# Editing a minibinder against gamma-glutamylcyclotransferase

A tyrosine flanked by a histidine and a proline marked the binding site on gamma-glutamylcyclotransferase from Thalassolituus. The surrounding surface offered a tryptophan, several glutamates and a proline-rich loop.

Target sequence: MNDWLFVYGTLQQHWLADESKWPATADKKALRQLRRALQQQARWCGPAQIRGRLYRVAHYPGLICDPRGDWINGDLYALRQPQTLLPLLDAYEECSPAFPQPHEYQRVRCPVQVMAENGQRTLTRRAWVYRYNRSVAGLELLAGY

The binder had 88 residues and met this surface mainly through its first helix.

Starting sequence: MTPEEVRELYDMQRRLRILLEHRSAGVNIPLEEAKRELAKGIAVFEKILGILEREGFDKASPAVLKVFGELLAHVIVVAKELKEEEEQ

Computed backbone of the complex, before any changes:
């Protein structure tokens, strides 16, 4: 049985594939490990949408899962070995036990709609997502996408 | 250092790390927004440095000292990239 992962932020961007685009301060060993794990243990299933609210935290987004919220665009992955991949993602998102609490993001399961080629929602998967875990008071609400 | 000060350090290091990653990925971040983030990073760096000087560097864990060093590295690289962008 596969677990599912919904991504909507930095992981949605394919910059990991091109090391020439990594910042000078990058932990390259950690990023190579993460990239290898994603390539080996996650299969892209296509575009997906989640119901929620997307906020501007700073220069990066934070999602609140909300069944009455907007449709927020992202990507769905099927996870082959979640027990090895998810700890690496938790470290990258800084929500593992080594990081001070409260963590900015928390990994939770939320319903996600898989998108067909014609743009219609086809089926629901319960997917892991890194939702925002602090107050959104005063944060700018982003238009979806 | 209090738990809140440790969190402030980790949060600022994370914010600058993600800023650099987004810039590398081609995400358009307005120059003035990036300058504000840099200023916040400098302010947090100076605050934490002051705390470490008063309390003693030996009182901070190796993990905290590592994150403090990473914050400085991010500040330096962001400052360099923004200076280069202004000169274009």
């Amino acid at each position: 049985m596969n677990d599912w992962l919904f991504v909507y932020g930095t992981l949605q961007q394919h910059w990991l594939a091109d090391e020439s685009k990594w910042p000078a301060t990058a932990d390259k060993k950690a990023l190579r490990q993460l990239r290898r794990a994603l390539q080996q243990q996650a299969r892209w299933c296509g575009p997906a949408q989640i119901r929620g609210r997307l906020y501007r935290v700073a220069h990066y987004p934070g999602l609140i899962c909300d069944p009455r919220g907007d449709w927020i665009n992202g990507d769905l992955y099927a996870l082959r070995q979640p027990q090895t991949l998810l700890p690496l993602l938790d470290a990258y998102e800084e929500c593992s036990p080594a990081f001070p609490q409260p963590h900015e993001y928390q990994r939770v399961r939320c319903p996600v709609q898989v998108m067909a080629e014609n743009g219609q929602r086809t089926l629901t998967r319960r997917a892991w997502v890194y939702r925002y875990n602090r107050s959104v008071a005063g944060l700018e609400l982003l238009a979806g996408y | 250092m209090t738990p809140e000060e440790v969190r402030e350090l980790y949060d600022m290091q994370r914010r600058l790390r993600i800023l650099l990653e987004h810039r590398s990925a081609g995400v358009n971040i307005p120059l003035e927004e990036a300058k504000r983030e840099l200023a916040k990073g400098i302010a947090v760096f100076e605050k934490i440095l002051g705390i470490l000087e008063r309390e003693g560097f030996d009182k901070a864990s190796p993990a905290v000292l590592k994150v403090f060093g990473e914050l400085l590295a991010h500040v330096i690289v962001v400052a360099k990239e923004l200076k280069e962008e202004e000169e274009q």

Every gain, loss or lack of change described here was a computational estimate rather than a measurement, as was every structure. Each variant was made from, and compared with, the best design so far, called the parent sequence.

## His22Tyr

His22Tyr, in the first helix, weakened predicted binding. Histidine had hydrogen-bonded to the target's Thr10 and His59 backbone. Tyrosine still lay against target Thr10 and Tyr60 and reached Pro61, but made neither bond, a loss that probably outweighed the added contact.

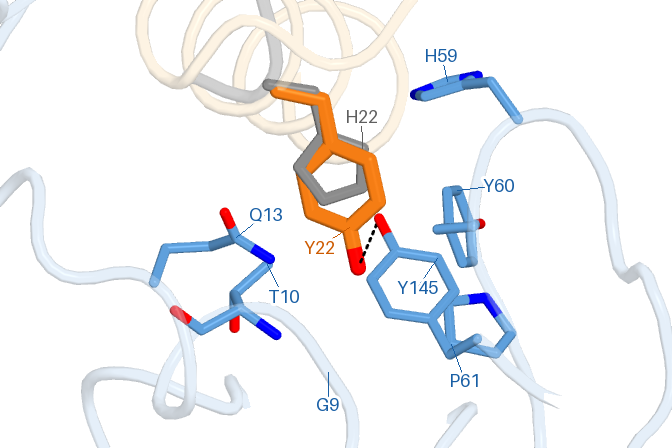
His22Tyr is shown with the old side chain gray, the new one orange, and target residues including Thr10, His59 and Tyr60 blue. Only one of the repeated predictions is pictured each time, with dashes for its possible hydrogen bonds; only those that persist from model to model count as bonds in the text.

## Arg15Trp/His22Lys

With Arg15Trp/His22Lys, predicted binding was far weaker. Both original residues had touched target Tyr60 and hydrogen-bonded with His59. The variant could not be placed reliably on the target, and the two effects could not be separated.

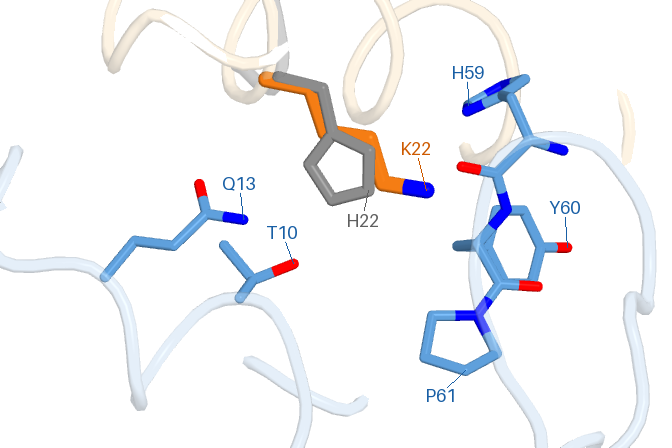
His22Lys is overlaid on the parent's pose near target Thr10, His59 and Tyr60.

## Glu33Lys

Glu33Lys, in the second helix, made predicted binding much weaker. Glutamate had formed a salt bridge with target Arg56. Lysine may have turned attraction into repulsion, though no dependable structure showed this.

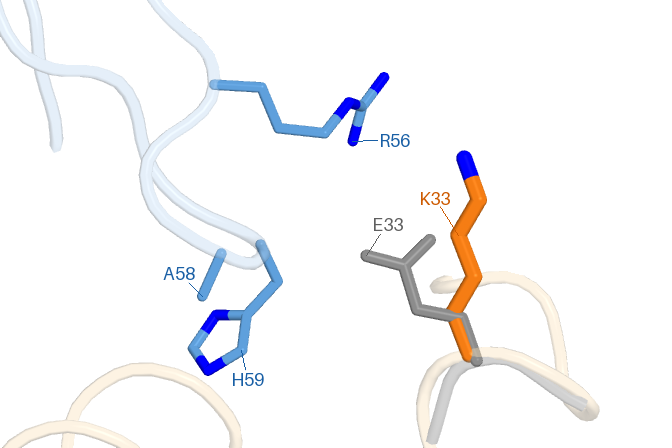
Glu33Lys is overlaid on the parent's pose beside target Arg56.

## Tyr10Ala/Glu37Arg

Predicted binding weakened sharply with Tyr10Ala/Glu37Arg. The first-helix tyrosine had covered target Phe99 and Pro100, while the second-helix glutamate had met target His59. The new arrangement was uncertain, and lost aromatic surface, reversed charge or both could have been responsible.

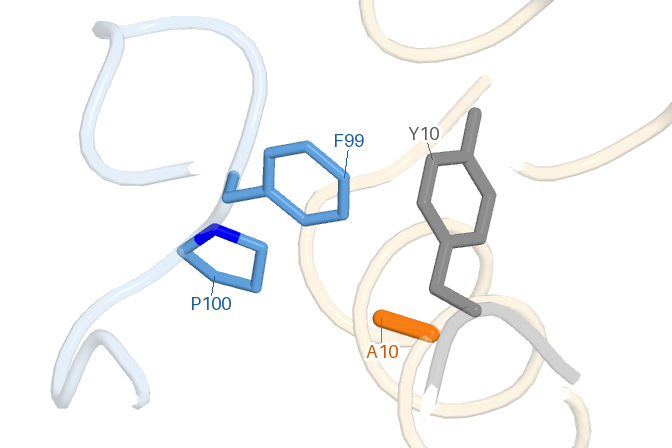
Tyr10Ala appears with target Phe99 and Pro100.

## Arg7His/Ile29Val

Arg7His/Ile29Val gave far weaker predicted binding. Arginine had lain along the target's Pro100 and Pro102 and hydrogen-bonded to its Gln101 backbone. Isoleucine, in the loop after the first helix, had touched target His59. The shorter replacements may have lacked reach, but their contacts were unresolved.

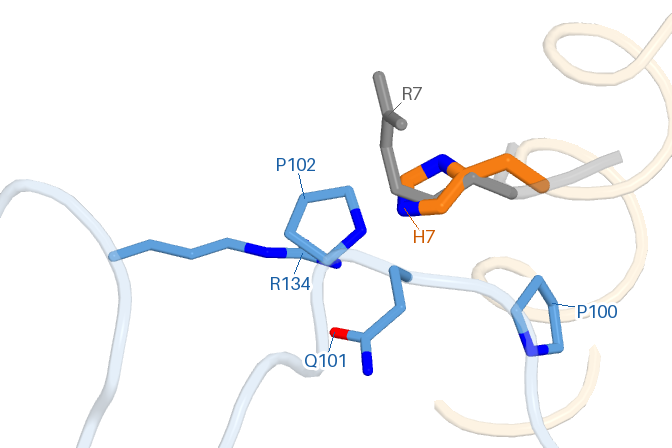
Arg7His appears with target Pro100, Gln101 and Pro102.

## Leu19Ile

Leu19Ile greatly weakened predicted binding. Leucine had rested on target His59, and no trustworthy complex emerged for its isomer. Isoleucine branches closer to the backbone, which may have suited either the first helix or that contact poorly.

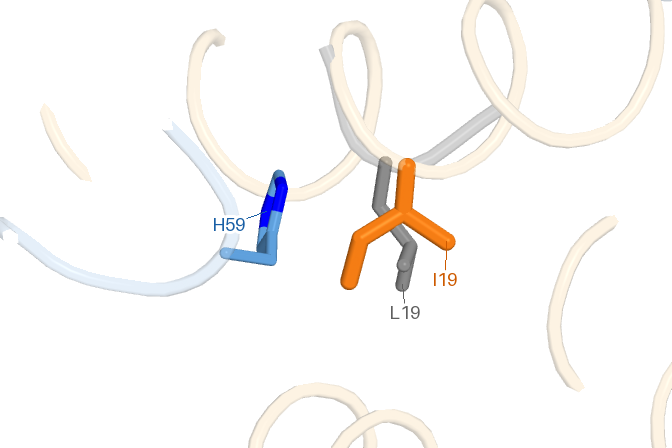
Leu19Ile is overlaid on the parent's pose beside target His59.

## Glu33His

For Glu33His, predicted binding was much weaker. The binder's position became uncertain, as it had with lysine. Both replacements removed the negative charge facing target Arg56, suggesting that this parent sequence depended on the salt bridge.

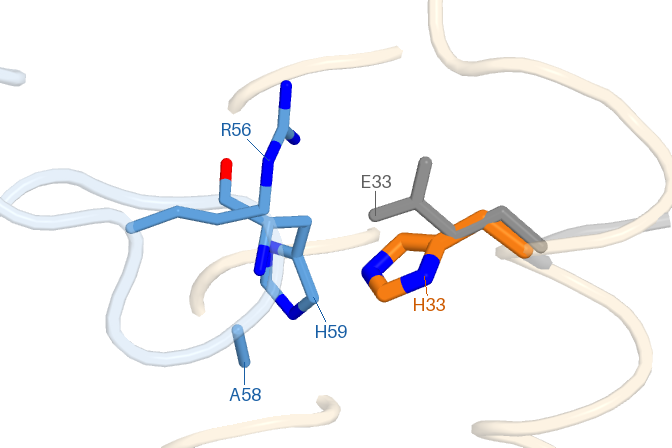
Glu33His is overlaid on the parent's pose near target Arg56 and His59.

## Arg15His/Ser24Val

Arg15His/Ser24Val left predicted binding far weaker. Arginine had leaned on target Tyr60, and serine, late in the first helix, had hydrogen-bonded to the target's Lys21 backbone. Valine has no hydroxyl for such a bond, but with paired edits and an unreliable structure, the cause stayed open.

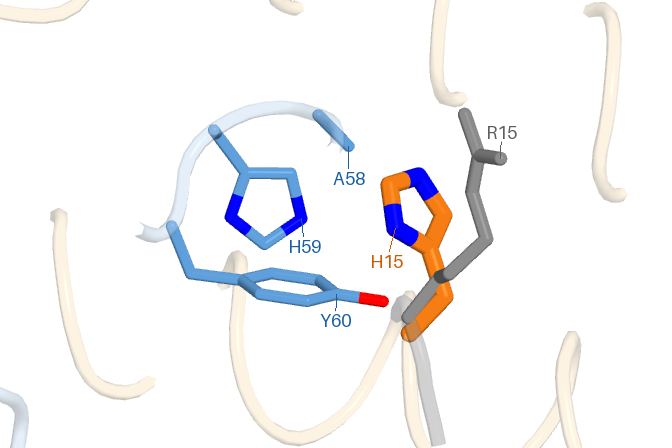
Arg15His is overlaid on the parent's pose near target His59 and Tyr60.

## Arg7Trp

Much weaker predicted binding followed Arg7Trp, early in the first helix. Tryptophan's contacts could not be established. Like histidine, its rigid ring may have been a poor substitute for a flexible chain that reached the target's Gln101 backbone.

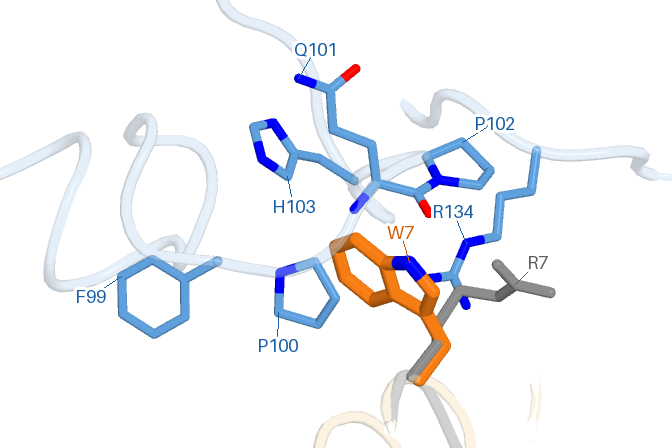
Arg7Trp is overlaid on the parent's pose along target Pro100, Gln101 and Pro102.

## Glu21Asp

Glu21Asp, in the first helix, weakened predicted binding severely. Glutamate had fitted against target Trp15, Pro23 and Tyr92, hydrogen-bonding to the last. The variant had no clear placement, but since aspartate kept the charge, length probably mattered.

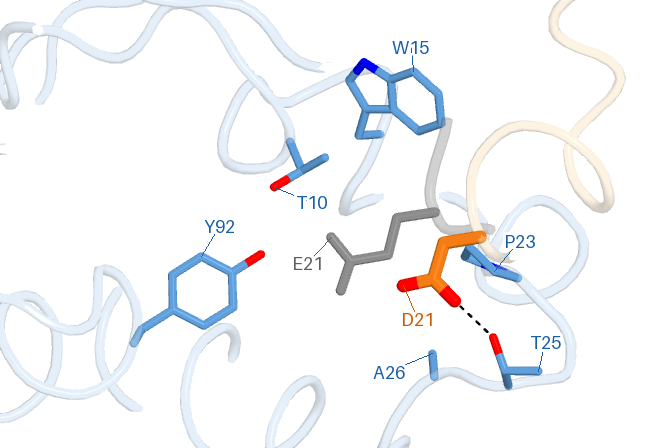
Glu21Asp appears with target Trp15, Pro23 and Tyr92.

## Gln13Tyr

Predicted binding became far weaker with Gln13Tyr, in the binder's first helix. Glutamine had only grazed target Glu94, and tyrosine's position was uncertain, so the contacts did not explain the loss.

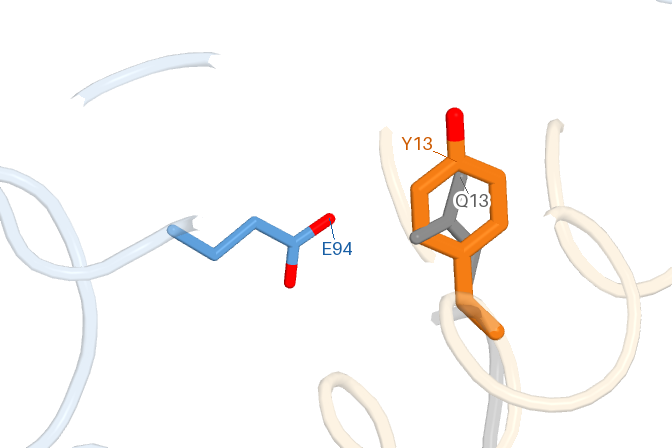
Gln13Tyr is overlaid on the parent's pose beside target Glu94.

## Val27Trp

Val27Trp made predicted binding stronger. From the loop after the first helix, valine had scarcely reached the target's Gln13. Tryptophan settled against target Thr10, and binder Ser24 gained a hydrogen bond to target Trp15. The large ring plausibly filled unused space, and the edit entered the parent sequence.

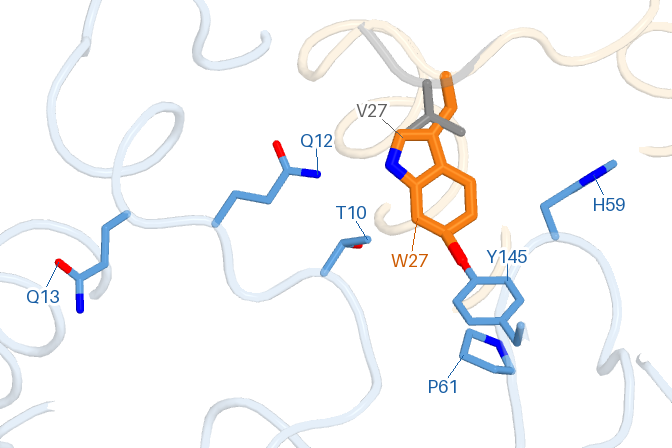
Val27Trp appears with target Thr10, Gln13 and Tyr145.

## Ser24Tyr/Val77Phe

With Ser24Tyr/Val77Phe, predicted binding was much weaker. Tyrosine traded serine's hydrogen bonds to target Trp15 and Lys21 for packing along Lys21, Trp22 and Pro23. Phenylalanine, in the third helix, kept valine's contact with target Thr25 and added Ala24. Among other shifts, binder Trp27 left target Thr10 and binder Ala25 left target Trp15, suggesting that the added bulk displaced existing contacts.

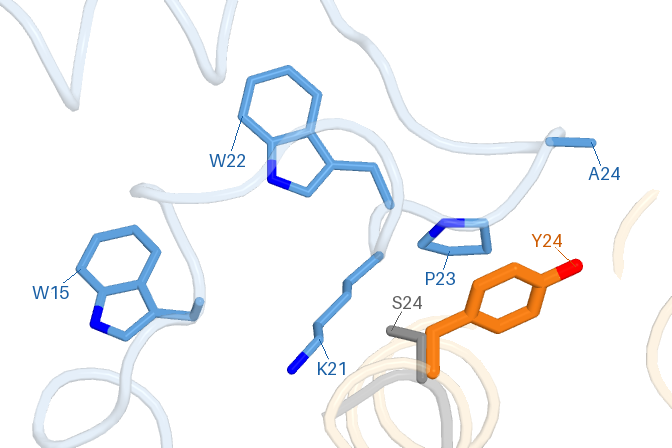
Ser24Tyr appears with target Trp15, Lys21, Trp22 and Pro23.

## Ile18Arg/Ala25Met

Ile18Arg/Ala25Met, both in the first helix, strengthened predicted binding. Arginine kept isoleucine's contact with target Tyr60 and formed a salt bridge to target Glu93, while binder Arg14 lost its own bridge there. Methionine extended beyond alanine's contact with target Trp15 to reach Thr10 and Tyr145. Either the charge pairing or the fuller packing could have helped, and both edits were carried forward.

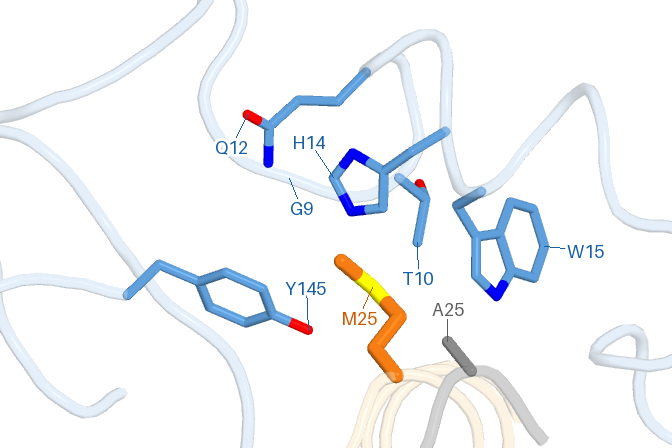
Ala25Met appears with target Thr10, Trp15 and Tyr145.

## Glu21Arg

Predicted binding was weaker after Glu21Arg. Arginine retained glutamate's contacts with target Trp15 and Pro23 but exchanged Thr10 for Tyr92. A long side chain alone was apparently insufficient, so charge or shape probably counted too.

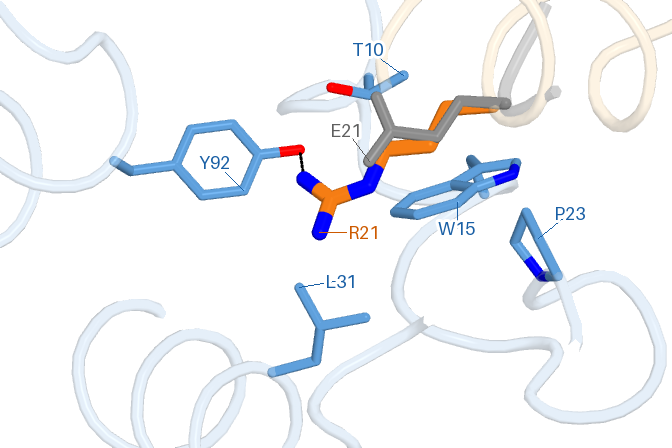
Glu21Arg appears with target Thr10, Trp15, Pro23 and Tyr92.

## Leu20Val/Glu21Asp

Leu20Val/Glu21Asp produced weaker predicted binding. Valine, like leucine, touched target Pro23, whereas aspartate kept target Trp15 but lost Thr10 and Pro23. Binder Ser24 also stopped packing against target Lys21. This fitted a need for reach at binder position 21, although valine may have contributed.

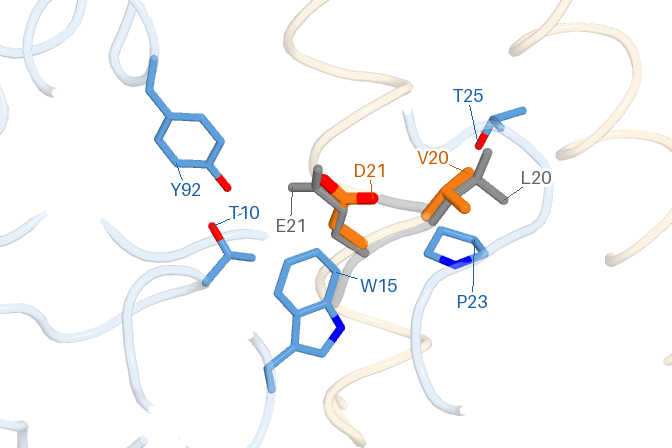
Leu20Val/Glu21Asp appears with target Thr10, Trp15 and Pro23.

## His22Tyr

His22Tyr, made in the current parent sequence, gave stronger predicted binding. By now histidine lay against target Tyr60, Pro61 and Tyr145 without its original hydrogen bonds. Tyrosine contacted target Gly9, Thr10, Tyr60 and Pro61 and hydrogen-bonded to the Thr10 backbone, while binder Met25 lost touch with target Tyr145.

An edit that had once removed hydrogen bonds now added one, which probably explained the reversal and showed how much an edit can depend on its neighbours. Tyr22 was kept.

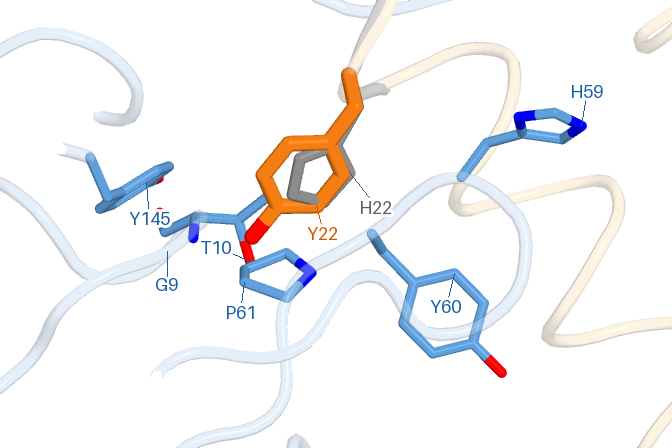
His22Tyr appears with target Gly9, Thr10, Tyr60 and Pro61.

## Tyr22Asn

Tyr22Asn made predicted binding far weaker. Asparagine kept contact with target Tyr60 and hydrogen-bonded to Tyr145, but gave up Gly9, Thr10 and Pro61. The new bond apparently could not replace the ring's broad packing and its backbone hydrogen bond.

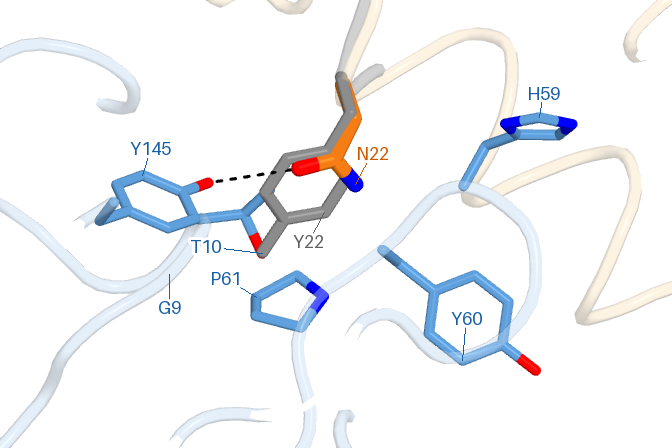
Tyr22Asn appears with target Thr10, Tyr60 and Tyr145.

## Arg17Leu/Ser24Asp

Weaker predicted binding resulted from Arg17Leu/Ser24Asp, both in the first helix. Leucine touched target Pro23 and Ala26 in place of arginine's salt bridge to target Glu94. Aspartate lost serine's hydrogen bonds and merely brushed the target. The third helix gained contacts, including a salt bridge from binder Lys66 to target Asp27, but these seemingly did not offset the lost polar interactions.

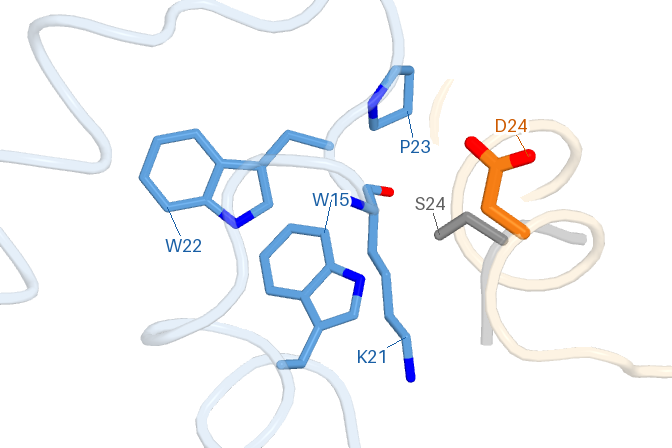
Ser24Asp appears with target Trp15, Lys21, Trp22 and Pro23.

## The resulting design

The best design carried Ile18Arg/His22Tyr/Ala25Met/Val27Trp. Its interface was modelled with confidence, and its predicted binding was far stronger than that of the starting sequence.

Final sequence: MTPEEVRELYDMQRRLRRLLEYRSMGWNIPLEEAKRELAKGIAVFEKILGILEREGFDKASPAVLKVFGELLAHVIVVAKELKEEEEQ

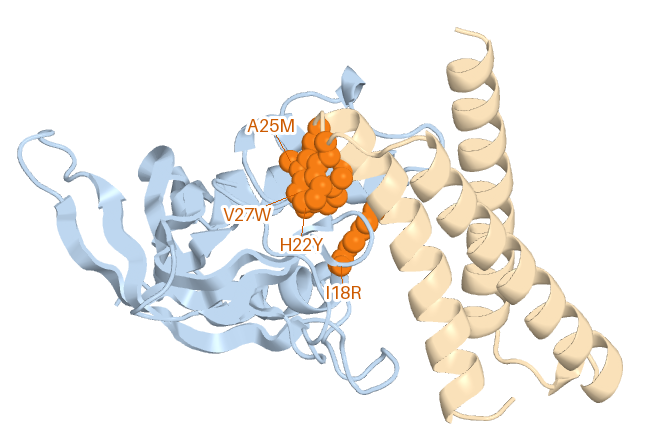
The whole complex shows the target pale blue, the binder pale orange and the changed side chains as orange spheres.

## What the predictions favored

The predictions favored large aromatic side chains around the target's Tyr60 and Pro61. Binder Trp27 ultimately touched both, along with target Arg56, His59, Leu142 and Tyr145. Binder Tyr22 added packing and a backbone hydrogen bond, though it helped only after nearby positions had changed.

Opposite the target's Glu93, Glu94 and Glu104, the favored design placed arginines at binder positions 14, 17 and 18. Around target Trp15, it used a full-length glutamate at binder position 21, a small hydrogen-bonding serine at 24 and methionine at 25, the last tested only together with Arg18. It also retained binder Arg7 and Tyr10 on the proline-rich loop, binder Arg15 on target Tyr60, and binder Leu19 and Glu33 beside target His59.

Within the binder, the predictions disfavored rings at 7, tyrosine at 13, isoleucine at 19, shortening or charge reversal at 21, asparagine at 22 and loss of the acid at 33. Every replacement of Ser24 also came with weaker predicted binding, though always alongside another edit.